A tryptophan on a loop is the most distinctive residue of this site on a DUF721 domain-containing protein from an Elusimicrobiota bacterium. Around it lie other aromatic and aliphatic side chains, bordered by lysines and arginines. The binder, a 94-residue minibinder, meets this surface with its first two helices. All structures and binding outcomes here are computational predictions, with no experimental measurement behind them.

Target: MLILDQVWEKELGHFSKHWVLEGVRRGILYVRVKSPTAAQELQLRGGGIVKSLNKYFKKSWIKGIRPTRKKLDDA

Starting binder: SLEFVRDLGEELVEDVQRLLAAAEAAGDEELAEEADRVLDEVAEDLLILAAIEASNPDPDRGYPESDRSRLRSVLRRVRRNRERYRRIRAELAQ

Backbone model:
């Protein structure tokens, strides 16, 4: 399980430590959040986060970021 | 190096995206699902590379051993997934 708090701290401050990457599905990052405030912040700042993460790559393959309450499993 | 591994992973993501589209257009649901799993695994590894780079902003200082170990693991997984991509591509062409 990957915690992205160091990449996100610039965008979100201390809320980033309440997020855990559960998985990636077709370019969408699914992040488990345990706080309604962290979920709202993710929803409001998702576009900025995606832009910041895509700066590490030549191609902007990350399409979005969404909160999830469930572990992402293969069906 | 991190740049080499990132370049390899990004190229693979593009290749697998095209393969996924081809498998879906062919109606091959099993190969499309397998390609999608490869895509997801490589995408997660690219995010690990971004995290390593973010925690090591001065390229001249090198990486701590824990991050070097993660980088080696990412390279191994990206290479494995590149072979999975090649196998799926060959199966789809049949």
């Amino acid at each position: 399980m990957l915690i992205l708090d160091q990449v996100w701290e610039k965008e979100l401050g201390h809320f980033s430590k309440h997020w855990v990457l559960e998985g990636v599905r077709r370019g969408i990052l699914y992040v488990r959040v345990k706080s309604p405030t962290a979920a709202q912040e993710l929803q409001l700042r998702g576009g900025g986060i995606v832009k910041s993460l895509n700066k590490y790559f030549k191609k902007s393959w990350i399409k979005g970021i969404r909160p999830t309450r469930k572990k992402l499993d293969d069906a | 190096s991190l740049e080499f591994v990132r370049d390899l992973g990004e190229e693979l993501v593009e290749d697998v995206q095209r393969l996924l589209a081809a498998a879906e257009a062919a109606g091959d649901e099993e190969l499309a699902e397998e390609a999608d799993r490869v895509l997801d695994e490589v995408a997660e590894d690219l995010l690990i590379l971004a995290a390593i780079e973010a925690s090591n902003p001065d390229p001249d200082r090198g990486y701590p051993e824990s991050d070097r170990s993660r980088l080696r693991s990412v390279l191994r997984r990206v290479r494995r997934n590149r072979e999975r991509y090649r196998r799926i591509r060959a199966e789809l062409a049949q």

Every mutation is in the binder. Each mutant is made from, and compared with, the best design so far, called the parent.

## Mutant 1: E44L

Glu44, on the binder's second helix, only grazes the target's Val24. Is E44L predicted to enhance binding?

Result: No, predicted binding is greatly diminished, and the mutant has no reliable bound arrangement. Leucine might seem a natural partner for valine, and the loss of so light a contact does not explain the drop. The position may need a polar side chain.

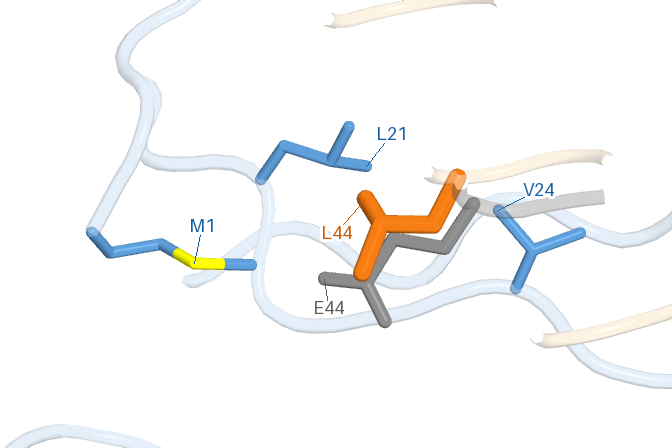
E44L near target Met1, Leu21 and Val24, with the old side chain gray, the new one orange and the target's residues blue. Only one of the repeated predictions is pictured each time, with dashes for its possible hydrogen bonds; some don't hold up in repeat predictions, and the text doesn't count them.

## Mutant 2: E14V, A43K, E44S

On helix 1, Glu14 forms a salt bridge with target Lys59. On helix 2, Ala43 rests against target Val24 and Trp61, and Glu44 brushes Val24. Should this mutant bind worse than the parent?

Result: Yes, it is predicted to be far worse, with no dependable placement on the target. A lysine among hydrophobic neighbours and a lost salt bridge are both plausible causes, but the three mutations cannot be separated.

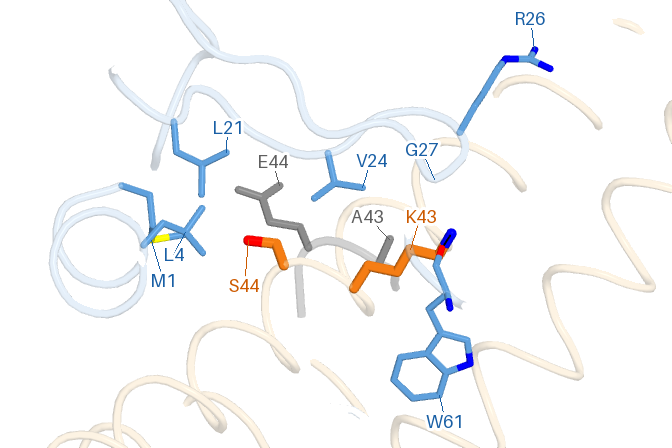
A43K and E44S, with target residues including Val24, Arg26 and Trp61.

## Mutant 3: L46W

Leu46, on helix 2, lies against the target's Phe57 and Trp61. Is L46W expected to disrupt association?

Result: Yes, predicted association is severely disrupted, and the binding geometry becomes uncertain. Tryptophan keeps the hydrophobic character, but its rigid double ring is probably too large for the space beside these two aromatics.

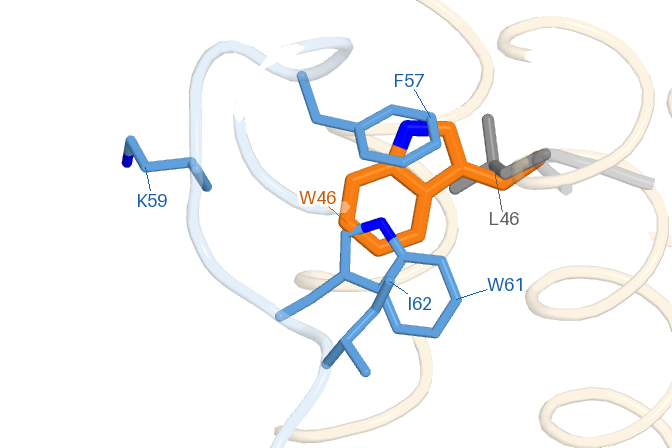
L46W, laid onto the parent's pose, with target Phe57, Lys59, Trp61 and Ile62.

## Mutant 4: E10D

Glu10, on helix 1, leans on target Phe57 and Lys58 and hydrogen-bonds to the Lys58 backbone. How does E10D affect the modelled bound state?

Result: It is strongly destabilised, and no convincing complex emerges. Aspartate keeps the charge but is one methylene shorter, so it probably cannot reach the loop's backbone.

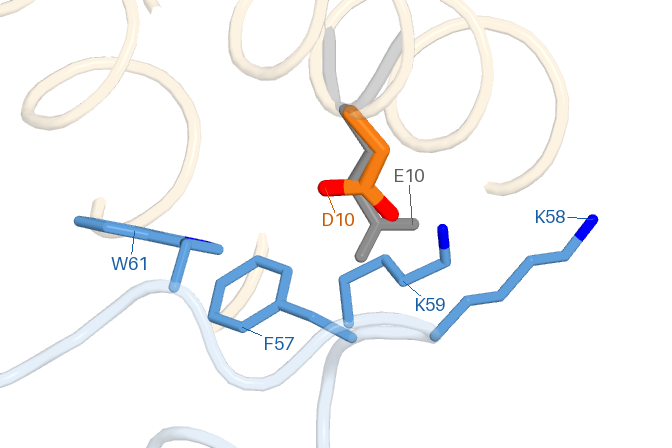
E10D, laid onto the parent's pose, with target Phe57, Lys58, Lys59 and Trp61.

## Mutant 5: R37Q

Arg37, on helix 2, has no lasting contact with the target. How would you rate R37Q for predicted binding?

Result: Neutral, most likely, and the parent stays. Gln37 makes no lasting contact either. Elsewhere, binder Glu44 settles against target Val24, and binder Asp40 loses its salt bridge to target Arg25. A polar swap away from the contact surface seems to matter little.

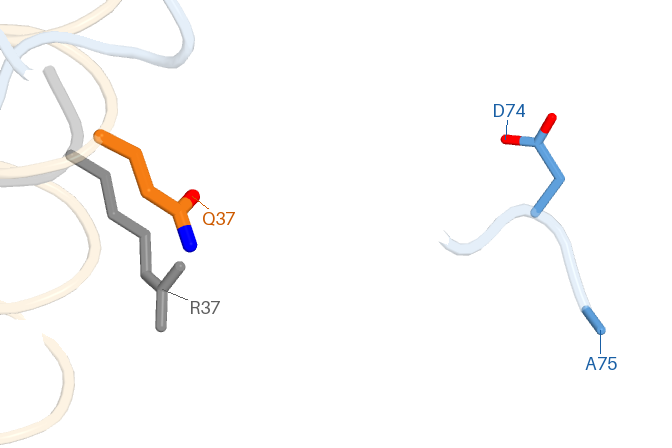
R37Q with target Asp74 and Ala75.

## Mutant 6: D36E

Asp36, on helix 2, forms a salt bridge with the target's Arg26. Does D36E enhance predicted binding?

Result: Yes, predicted binding is enhanced, and this mutant becomes the parent. Glu36 keeps the salt bridge and also packs against Arg26, although binder Asp40 loses its bridge to target Arg25. The extra methylene probably lets the side chain lie along the arginine while still pairing with its charge.

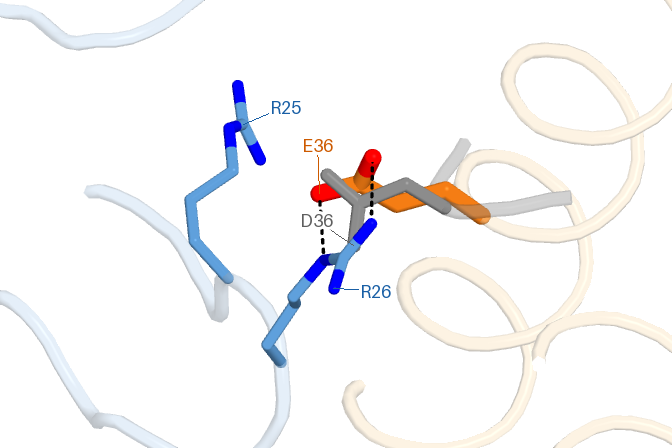
D36E with target Arg25 and Arg26.

## Mutant 7: E53W

Glu53, on helix 2, rests against the target's Tyr56. Is the E53W mutant expected to bind worse than the parent?

Result: Yes, it is predicted to be worse, and the parent stays. Trp53 still lies against Tyr56, and binder Ser55 gains a hydrogen bond to target Gln6, so the contacts do not account for the decline. Giving the tyrosine an aromatic partner is not necessarily an advantage.

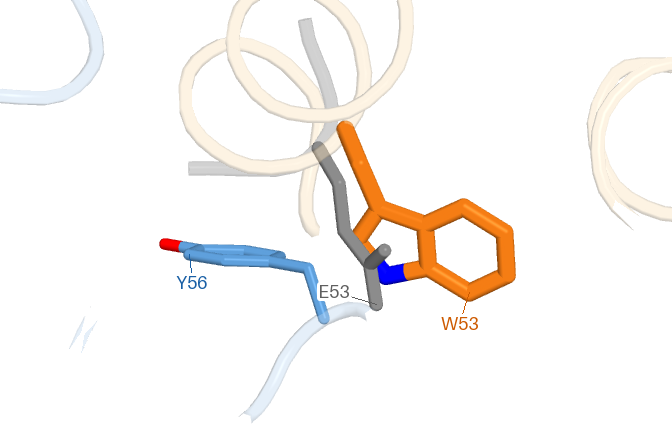
E53W with target Tyr56.

## Mutant 8: E10Q, I48G, A50S

Glu10 contacts target Phe57 and Lys58, including the Lys58 backbone. On helix 2, Ile48 has no steady partner in this parent, while Ala50 sits against target Tyr56 and Phe57. Do these mutations disrupt the modelled association?

Result: Yes, severely, and the mutant cannot be placed with confidence. Glutamine removes a charge, glycine tends to weaken helices, and serine brings a hydroxyl to an aromatic patch. Any of these could contribute.

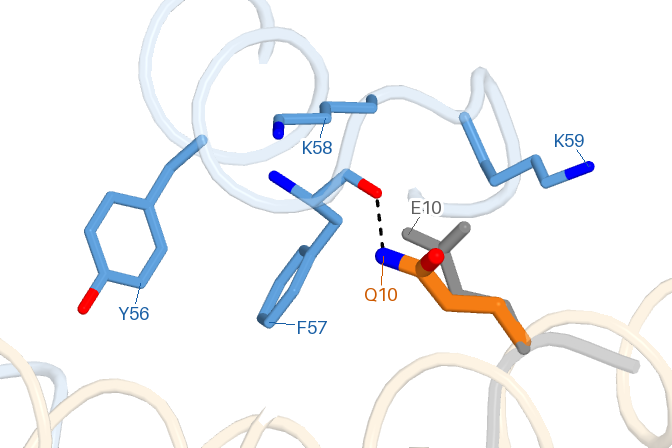
E10Q with target Tyr56, Phe57, Lys58 and Lys59.

## Mutant 9: E10Q

Here Glu10, with its contacts to target Phe57 and Lys58, is the only residue changed. What does E10Q do to the predicted bound state?

Result: It is strongly destabilised, with no trustworthy docking. This mutation alone is enough to produce a loss like that of mutant 8. Glutamine has the reach without the charge, and aspartate had the charge without the reach, so this lysine-bearing loop appears to need both.

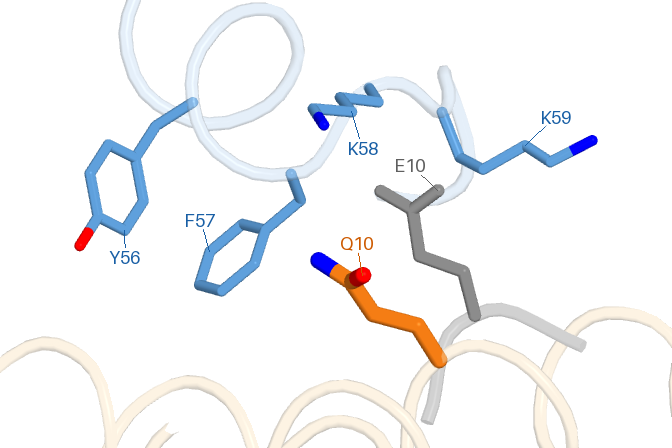
The single mutation E10Q beside target Tyr56, Phe57, Lys58 and Lys59.

## Mutant 10: L47F

Leu47, on helix 2, packs against the target's Leu29 and Trp61. How would you rate the expected effect of L47F on binding?

Result: Very harmful, most likely, as no well-defined complex is predicted. A flat, rigid ring may not fit where the smaller, branched leucine does. As at position 46, shape seems to matter as well as hydrophobicity.

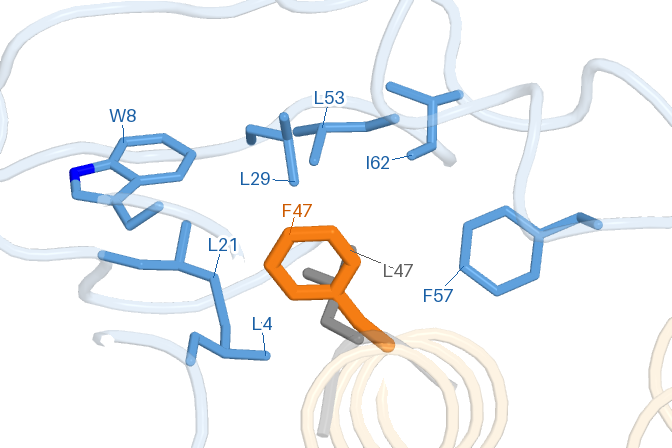
L47F among target residues including Leu29, Leu53, Phe57 and Ile62.

## Mutant 11: E24Y, E36W, A50M

Glu24 on helix 1 and Glu36 on helix 2 both form salt bridges with target Arg26, and Glu36 also packs against it. Ala50 touches target Tyr56 and Phe57. Is this combination predicted to enhance binding?

Result: No, predicted binding is greatly diminished, and the binder's position is unresolved. Arg26 loses both acidic partners, and methionine may crowd the aromatic pair. The share of each mutation is unknown.

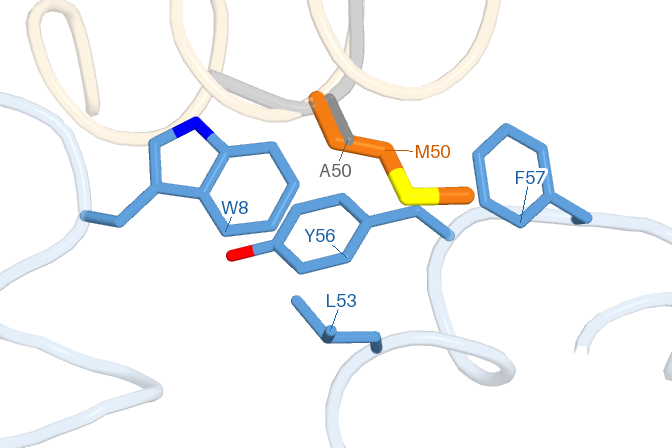
A50M, laid onto the parent's pose, with target Trp8, Leu53, Tyr56 and Phe57.

## Mutant 12: A51I

Ala51, on helix 2, touches Val7 in the target's N-terminal helix. Should A51I bind worse than the parent?

Result: Yes, it is predicted to be far worse and finds no reliable fit. The two helices probably approach too closely here for isoleucine, whose branch next to the backbone also makes it a poorer helix former than alanine.

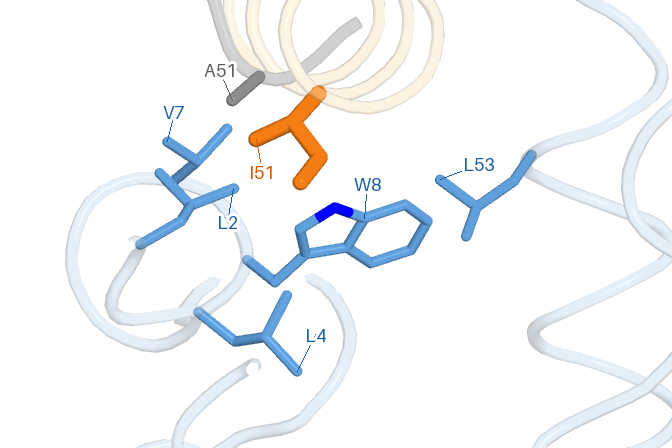
A51I with target Leu2, Leu4, Val7, Trp8 and Leu53.

## Mutant 13: V13A, L39Y, A43L

Neither Val13 on helix 1 nor Leu39 on helix 2 contacts the target consistently. Ala43 lies against target Val24 and Trp61. Are these mutations expected to disrupt association?

Result: No, predicted association is promoted, and all three pass into the new parent. Ala13 touches Trp61, Tyr39 packs against Trp61 and target Arg26, and Leu43 keeps both of alanine's partners. Binder Glu10 and Glu14 also come to rest on Trp61, with Glu10 hydrogen-bonding to it, while Leu47 loses contact with it.

The tryptophan thus sits between the two binder helices. Perhaps the smaller residue at 13 makes room while the larger ones at 39 and 43 close around it, but the credit belongs to the set.

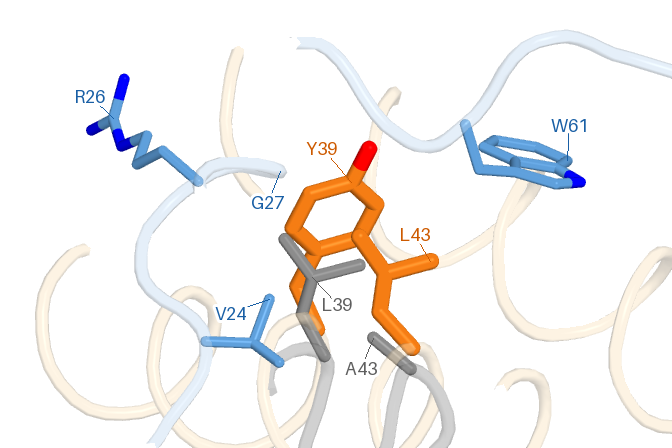
A43L and L39Y with target Val24, Arg26, Gly27 and Trp61.

## Mutant 14: E24M, E36A, L46P

Glu24 and Glu36 pair with target Arg26, and Leu46 packs against target Phe57 and Trp61. How do these mutations affect the modelled bound state?

Result: It is strongly destabilised, leaving no credible arrangement. Proline probably distorts helix 2 in the middle of the interface, but both salt bridges to Arg26 are also removed, so it cannot be singled out.

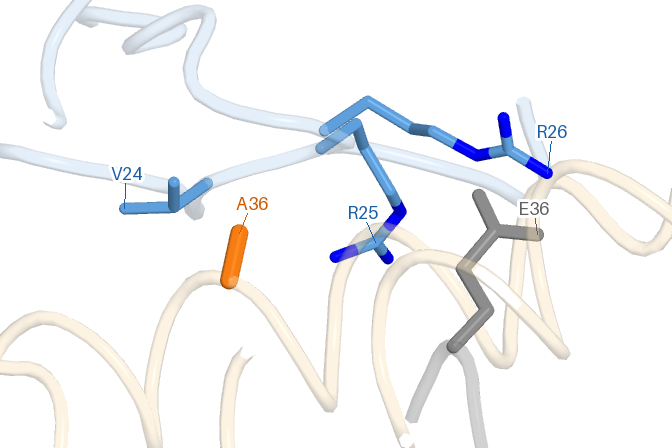
E36A, laid onto the parent's pose, with target Val24, Arg25 and Arg26.

## Mutant 15: E44Q

In this parent, Glu44 lightly brushes target Leu21 and Val24. How would you rate E44Q for predicted binding?

Result: Neutral, most likely, so it is not carried forward. Gln44 still grazes Val24, and binder Glu36 loses its salt bridge to target Arg26. Set beside E44L, made in an earlier parent, this suggests that polarity matters more than charge at position 44.

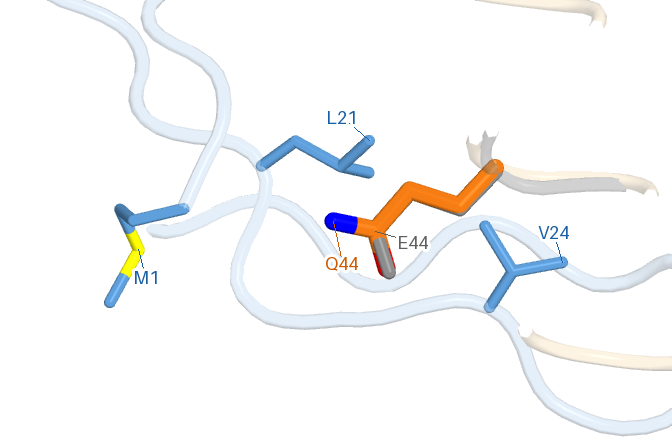
E44Q with target Met1, Leu21 and Val24.

## Mutant 16: S55N

Ser55, on helix 2, makes only glancing contact with the target's Gln6. Is S55N expected to enhance binding?

Result: No, predicted binding is essentially unaltered, and the parent stays. Asn55 brushes target Val7 instead. This position seems peripheral enough to accept either small polar residue.

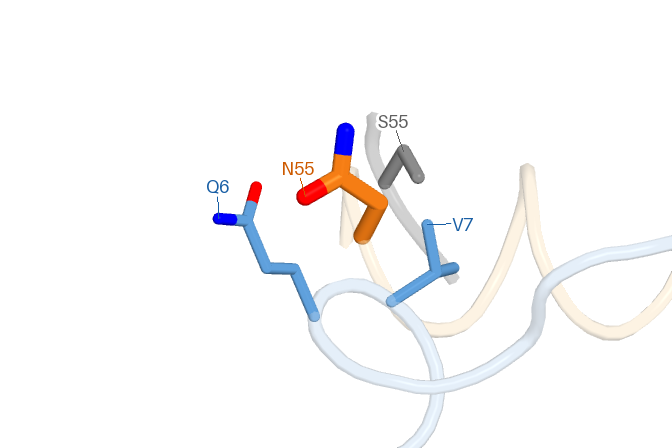
S55N with target Gln6 and Val7.

## Mutant 17: E10R, E36A, A50N

Glu10 now packs against target Phe57, Lys58 and Trp61, and hydrogen-bonds to Trp61 and the backbones of Lys58 and Lys59. Glu36 pairs with target Arg26, and Ala50 touches target Tyr56 and Phe57. Should this mutant bind worse than the parent?

Result: Yes, it is predicted to be far worse, with no secure placement. Reversing the charge at position 10 is a likely cause, since even gentle changes there were costly, though the other two mutations may contribute.

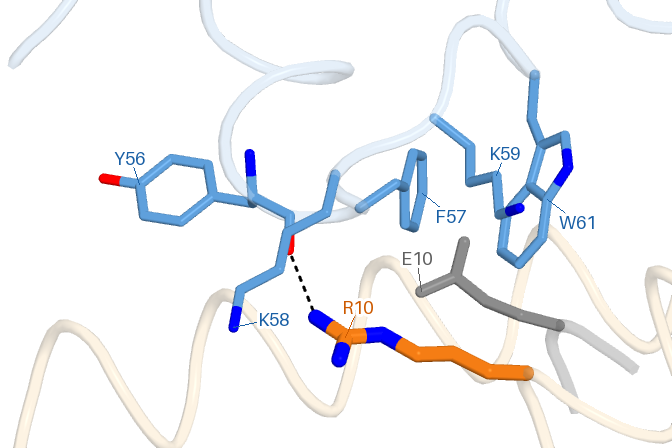
E10R with target Tyr56, Phe57, Lys58, Lys59 and Trp61.

## Mutant 18: Y39F

Tyr39 lies against the target's Arg26 and Trp61. Does Y39F disrupt the predicted association?

Result: No, it is about the same, and the parent stays. Phe39 keeps both contacts, so the hydroxyl appears dispensable. Binder Glu36 again loses its salt bridge to Arg26 without evident cost, hinting that its packing may matter more.

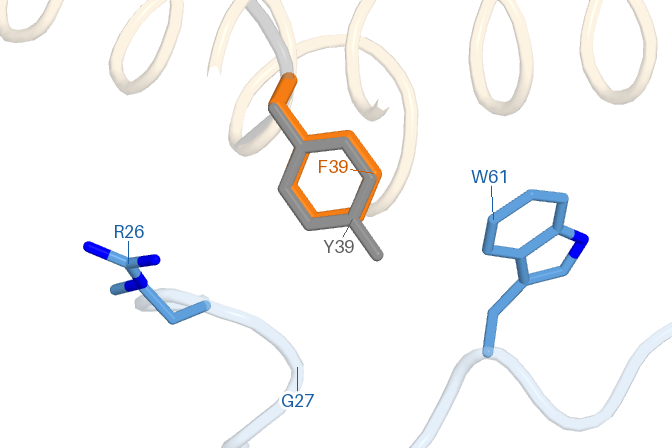
Y39F with target Arg26, Gly27 and Trp61.

## What the target favours

The best design is mutant 13, which carries V13A, D36E, L39Y and A43L. Its interface is modelled with confidence, and it is predicted to bind far better than the starting binder.

Final binder: SLEFVRDLGEELAEDVQRLLAAAEAAGDEELAEEAERVYDEVLEDLLILAAIEASNPDPDRGYPESDRSRLRSVLRRVRRNRERYRRIRAELAQ

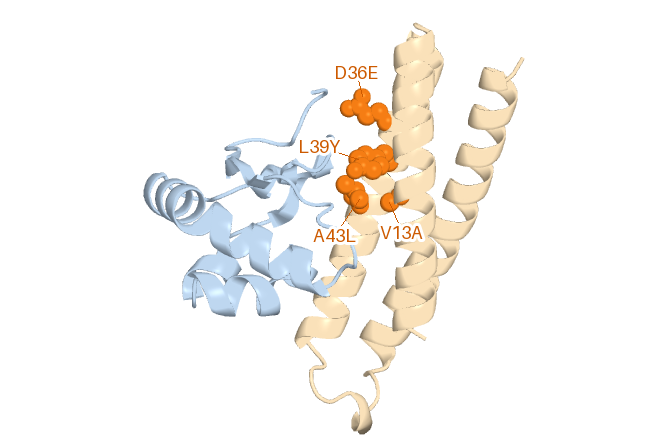
The final complex, with the target pale blue, the binder pale orange and side chains that differ from the start as orange spheres.

The predictions favour a binder that surrounds target Trp61 from both helices. A small residue at 13, an aromatic ring at 39 and leucine at 43 work well as a set. Glutamate at 10 has both the length and the charge for the target's Lys58 and Lys59 loop, and neither aspartate nor glutamine replaces it.

Along helix 2, the predictions favour leucine at 46, against target Phe57 and Trp61, and at 47, against target Leu29, Leu53 and Ile62. Alanine suits 51, which finishes beside target Leu4. It also remains at 50, against target Tyr56 and Phe57, though that position was only changed in combinations. At the basic border, binder Glu24 and Glu36 pair with target Arg26, with glutamate preferred over aspartate at 36, and binder Asp7 pairs with target Lys58.

Positions 37, 44 and 55 tolerate the single polar swaps tried. The changes to avoid, on these predictions, are shortening or neutralising Glu10, leucine at 44, and added bulk such as tryptophan at 46 or 53, phenylalanine at 47 and isoleucine at 51.